Side-chain changes in a minibinder against an MmcQ/YjbR family protein

The target was an MmcQ/YjbR family DNA-binding protein from Actinomycetes. The site spanned helices, strands and loops, and combined exposed hydrophobic side chains with many arginines and a few acidic residues.

Target sequence: MDLGELHELATSFDGVTRTTREGRARWELGGRLIAREVDATQVVVRVPFDLRDQLVLQHPDVFSVPRRFASHMLVVAALDSDDPDTRGALEEAVAGAWELQRHE

Starting binder, 94 residues: SAEELYRKIREALAGDPEMLRRFREFLRKLRRGELTEEELIRMRYALQGFYARVYEGEKIINEDESTPEEIYMAALVRAFEREVDRIVEEIRRR

All structures were computer models, and every effect on binding was predicted from the modelled interfaces rather than measured.

In the starting model, binder helix 3 lay against target P48, F49 and M73 and reached the target's C-terminal end. The following binder loop ran past target R21, R36, R46, R68 and H72, and helix 4 returned across target F49 toward D50 and D53. Each trial was made on the best design so far, called the incumbent, and compared with it. All changes were in the binder.

Trial 1. I60L/E63M/E81W reduced predicted binding, and the starting design remained the incumbent. Binder I60 had rested against target H72 and L74, the backbone of E63 had hydrogen-bonded to target R68, and E81 had lain against target D50 despite their like charges. The variant could not be placed reliably on the target, so its contacts offered no explanation and no single change could be blamed.

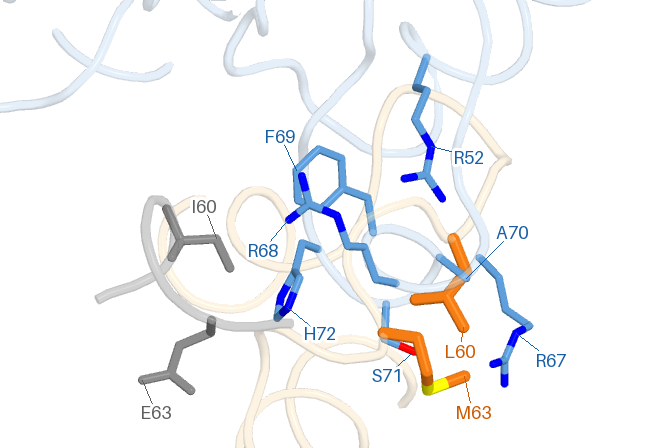
I60L and E63M near target R68, F69, S71 and H72, with the variant overlaid on the earlier pose, old side chains in gray, new ones in orange and target residues in blue. The close-ups each come from a single predicted structure, whose polar contacts are dashed; the text goes by what most predictions agree on, which may be fewer bonds.

Trial 2. R53I/E63L/S66Y scored below the incumbent and was dropped. Binder R53, in helix 3, had formed a salt bridge with target E104, while loop residues E63 and S66 had hydrogen-bonded to target R68 and H72, respectively. Isoleucine cannot form that bridge, and tyrosine may have been too large for the serine's place, but the variant's pose was too uncertain to confirm either explanation.

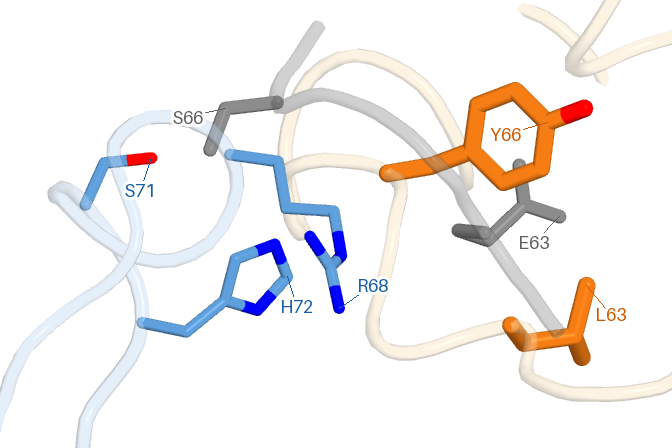
S66Y and E63L, with target R68, S71 and H72.

Trial 3. A52I improved predicted binding and gave a new incumbent. The alanine, in helix 3, had hydrogen-bonded to target R46 through its backbone, whereas isoleucine packed against target R46, M73 and L100. The larger side chain probably buried more nonpolar surface, enough to outweigh the loss of packing between binder E56 and target R46.

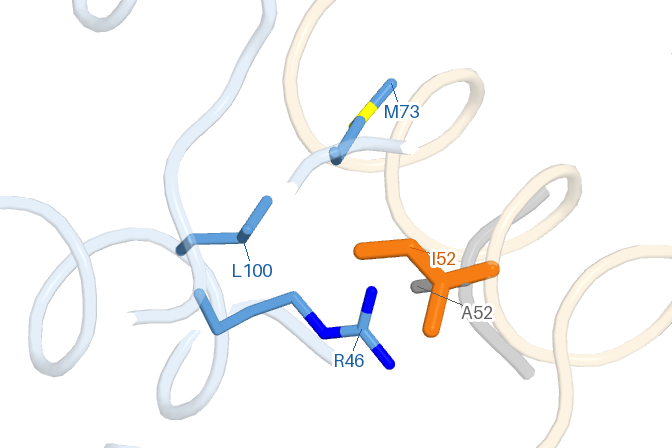
A52I, with target R46, M73 and L100.

Trial 4. With E56A/G57S/R78Y, computed binding went down sharply, and the changes were discarded. Binder E56 had tied the loop to the target through a salt bridge with R46, packing against H72 and a hydrogen bond to the M73 backbone. Its neighbour G57 had only grazed target R46. In helix 4, R78 had lain against target F49 and paired with target D53. No dependable pose emerged; removing both salt bridges was a plausible cause, although the changes were not separated.

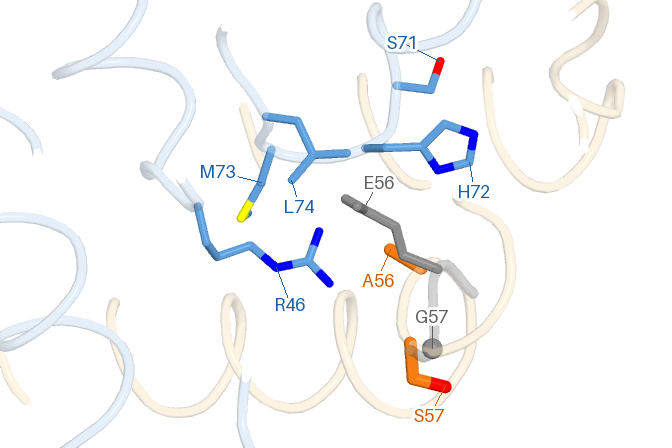
E56A and G57S, with target R46, H72 and M73.

Trial 5. R44Q/Y51F/I61V left predicted binding essentially unchanged and was not kept. In helix 3, Q44 gave up the salt bridge to target D50. F51 still packed against target M73, but lost the contact with target F49 and, lacking a hydroxyl, the hydrogen bond to the target S71 backbone. Loop position 61 made only marginal contact as either residue. The lost interactions appeared dispensable in this design, unless the changes offset one another.

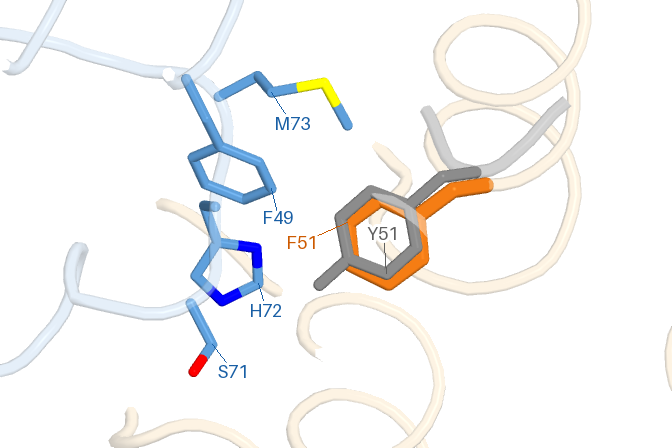
Y51F, with target F49, S71, H72 and M73.

Trial 6. A46L scored above the incumbent and was carried forward. The alanine, in helix 3, had made no consistent contact with the target, and leucine only brushed target E104. So slight a contact did not explain the gain.

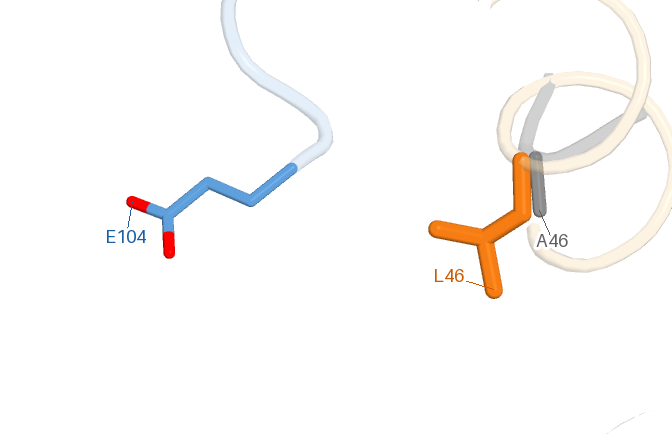
A46L, with target E104.

Trial 7. K59E scored about level with the incumbent, which was retained. The loop lysine had had no stable partner, while glutamate formed salt bridges with target R21 and R26. An acid suited this basic surface, but exposed ion pairs often gain little over their interactions with water, which may be why these brought no clear advantage.

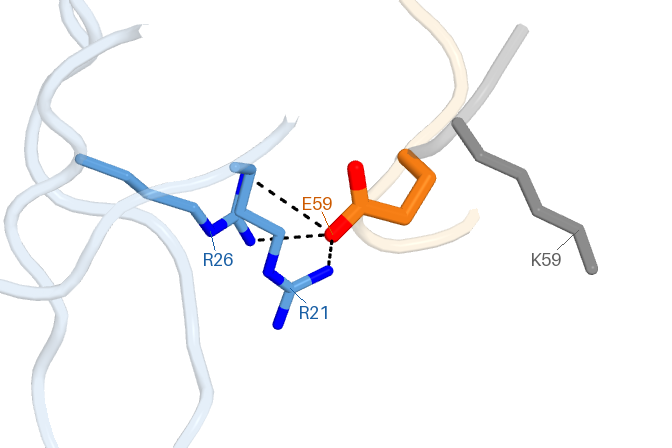
K59E, with target R21 and R26.

Trial 8. After E63Q, predicted binding was about the same, and the change was not adopted. Both glutamate and glutamine at this loop position made only glancing contact with target R68, suggesting that the negative charge contributed little.

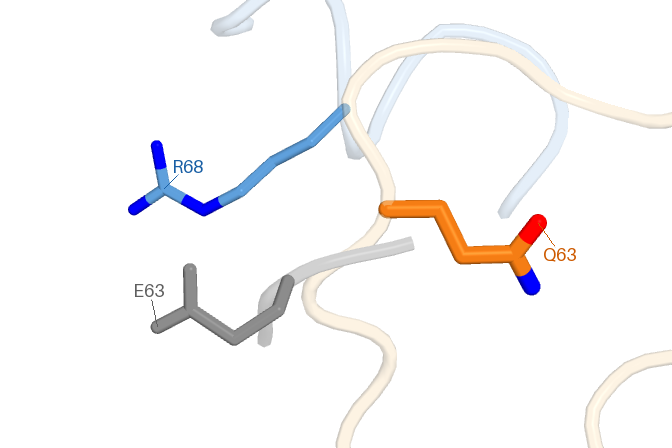
E63Q beside target R68, with the old binder overlaid on the new pose.

Trial 9. N62T/E63R/D64E raised computed binding, and the variant became the incumbent. The new loop residues all skimmed target R68, as E63 and D64 had done, and E64 also lightly touched target R67. Clearer differences arose elsewhere. Binder Y51 shifted its packing from target F49 to M73, binder E56 exchanged a hydrogen bond to the target M73 backbone for one to H72, and binder E81 gained a hydrogen bond to the target F49 backbone. The benefit may thus have come from a reseating of the binder, and could not be assigned to one change.

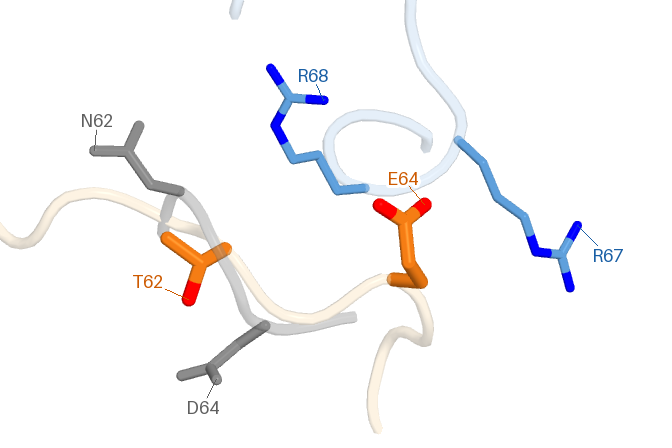
D64E and N62T beside target R67 and R68, with the old binder overlaid on the new pose.

Trial 10. I52A/K59E/I60N improved predicted binding, and all three changes were kept. Restored to alanine, position 52 stayed against target R46 but no longer reached target M73. Unlike the unengaged lysine, E59 formed a salt bridge with target R26, packed against target L33 and hydrogen-bonded through its backbone to target R36. N60 replaced the isoleucine's packing against that same arginine with a hydrogen bond. Elsewhere, binder Q48 traded contact with target L100 for a hydrogen bond to D50, binder Y51 regained target F49, and binder Y55 took over from E56 against target H72. Since isoleucine at 52 had helped and K59E alone had been neutral, the gain probably depended on N60 or on the combination.

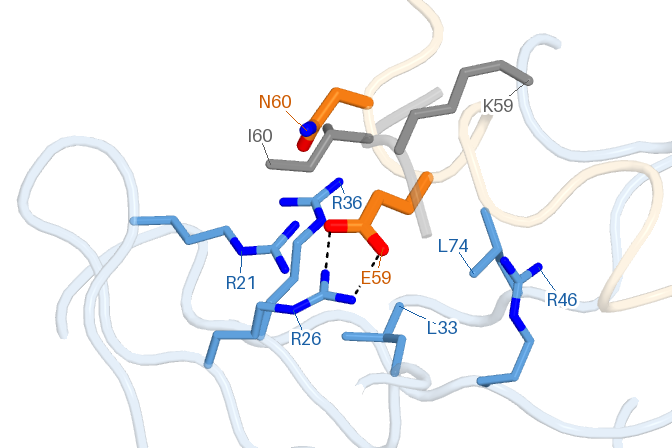
K59E and I60N near target R21, R26, L33 and R36, with the old binder overlaid on the new pose.

Trial 11. L46S/R63V/E81K scored far below the incumbent and was rejected. By this stage binder L46 packed against target H103 and E104, while R63 remained at the fringe of target R68. Binder E81 lay against target F49 and D50 and accepted hydrogen bonds from their backbone. Lysine might seem a better neighbour for an aspartate, but its side chain cannot accept those bonds, and serine offers little of leucine's packing surface. Either loss could have mattered; the variant had no trustworthy pose.

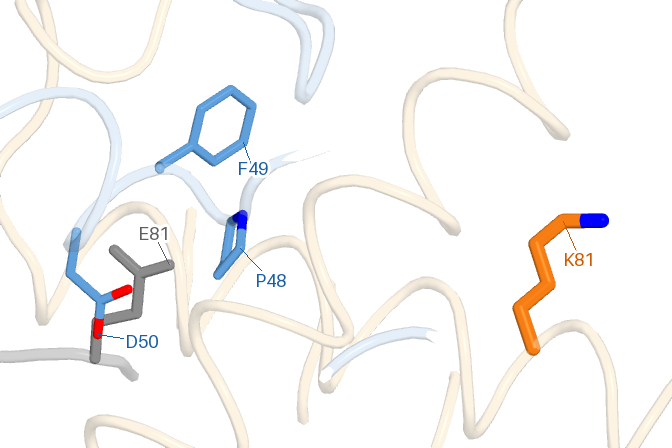
E81K beside target P48, F49 and D50, with the variant overlaid on the earlier pose.

Trial 12. G49P/A52L/E70D greatly reduced predicted binding, so the incumbent stood. Binder G49 had just reached target L100, A52 had rested against target R46, and E70 in helix 4 had both packed against and hydrogen-bonded to target H72. The variant's placement was uncertain. Proline may have distorted helix 3, and the shorter aspartate may have fallen short of the histidine. Bulk at 52 was a less obvious cause, given the earlier result with isoleucine.

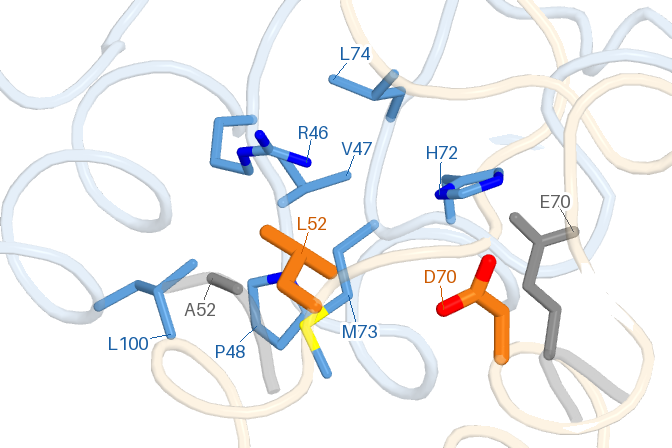
E70D and A52L near target R46, H72, M73 and L100, with the variant overlaid on the earlier pose.

Trial 13. With Y45K/Q48E/S66D, computed binding fell steeply, and none of the changes was retained. Binder Y45 had covered target E99, L100 and H103; lysine formed a salt bridge with E99 and still met H103, but lost L100. Binder E48 kept the packing against target P48 and M73, yet put a negative charge beside target D50, to which glutamine had hydrogen-bonded. In the loop, D66 added contacts with target S71. Binder L46 also lost target E104, and binder E81 lost target F49. Charge repulsion and poorer packing probably outweighed the new polar contacts.

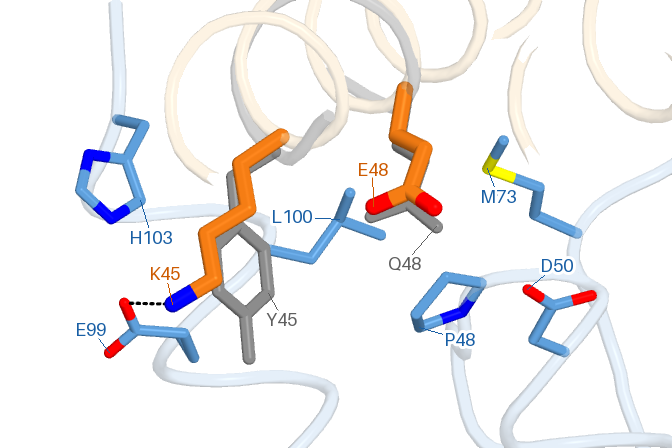
Q48E and Y45K, with target P48, D50, M73, E99, L100 and H103.

Trial 14. I61A scored below the incumbent and was set aside. The loop isoleucine, marginal at trial 5, had come to pack against target R68, F69 and H72, whereas alanine reached only F69. As the sole change, it indicated that a larger nonpolar side chain was useful in this arrangement of the loop.

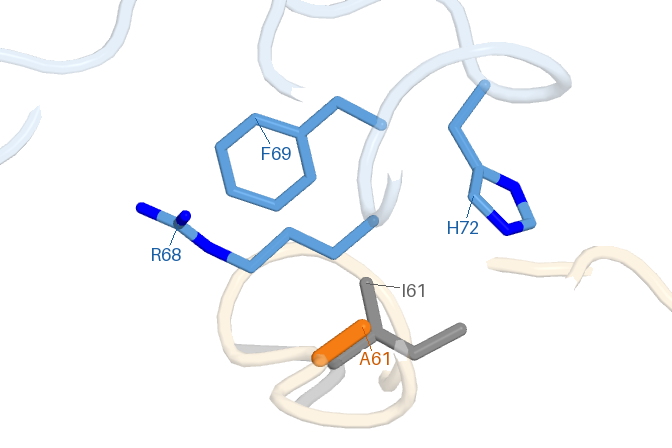
I61A, with target R68, F69 and H72.

Trial 15. E56Q/R78N/E81L strongly reduced predicted binding and was not carried forward. Binder E56 had formed salt bridges with target R26 and R46 and a hydrogen bond to the target L33 backbone. Glutamine instead hydrogen-bonded to target R46 and the S71 and M73 backbones, and packed against H72 and M73. Binder N78 still touched target F49 but lost the bridge to D53, while L81 retained only packing against target D50. Binder R22 and L46 also lost target E104, and Y55 lost target H72. The neutral replacements apparently could not make up for the charged side chains, though their separate effects were unknown.

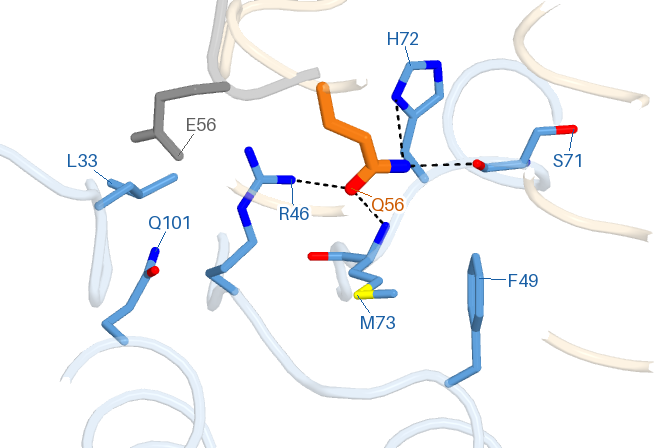
E56Q, with target L33, R46, S71, H72 and M73.

Trial 16. Y51V/I71G/R78D scored far below the incumbent, which stayed in place. Binder Y51 had packed against target F49 and M73 and hydrogen-bonded to the target S71 backbone, I71 had lightly met that serine, and R78 had engaged target F49 and D53. No reliable pose was obtained. Valine probably covered less of the hydrophobic patch, glycine may have destabilized helix 4, and aspartate would have faced the like charge of target D53.

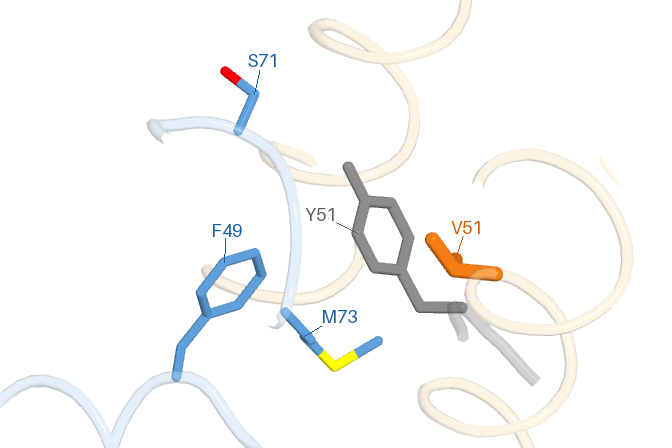
Y51V, with target F49, S71 and M73.

The best design overall was that of trial 10, which scored far above the start and had a confidently predicted interface. It differed from the start by A46L/K59E/I60N/N62T/E63R/D64E, position 52 having returned to alanine.

Final binder sequence: SAEELYRKIREALAGDPEMLRRFREFLRKLRRGELTEEELIRMRYLLQGFYARVYEGEENITREESTPEEIYMAALVRAFEREVDRIVEEIRRR

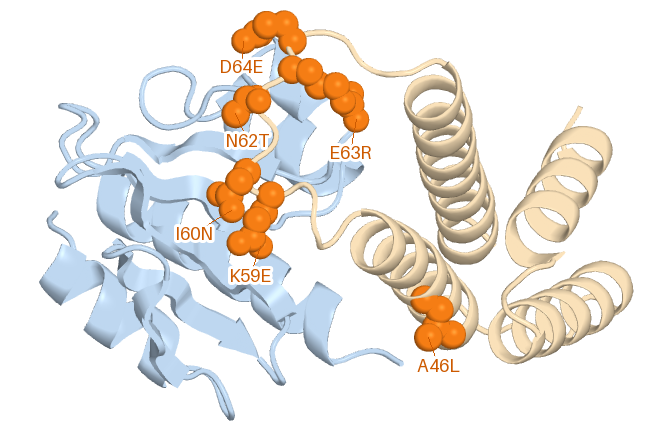
The final complex, with the target in pale blue, the binder in pale orange and side chains that differ from the start as orange spheres.

The predictions favored a binder that covered the target's hydrophobic patch at P48, F49 and M73, here with Q48 and Y51 from helix 3 and A74, V77 and R78 from helix 4. Binder Y45 and L46 extended the packing to the target's C-terminal end. Single changes supported sizeable aliphatic side chains at binder positions 46, 52 and 61, although the best design managed with alanine at 52. Phenylalanine at 51 was tolerated in one combination.

Around that patch, the predictions favored an acid at binder position 56 facing target R26 and R46, arginine at 78 facing target D53, and a hydrogen-bond acceptor at 81 for the backbone of target F49 and D50. They also favored E59 together with N60 against target R26 and R36. These preferences rested on grouped changes and were correspondingly less certain. With the same caution, the models argued against proline or glycine substitutions in the contacting helices, acids at binder positions 48 and 78 near the target's aspartates, and loss of the aromatic rings at 45 and 51. An added salt bridge did not by itself ensure better predicted binding; the favored designs matched the target's charges while keeping its nonpolar surface covered.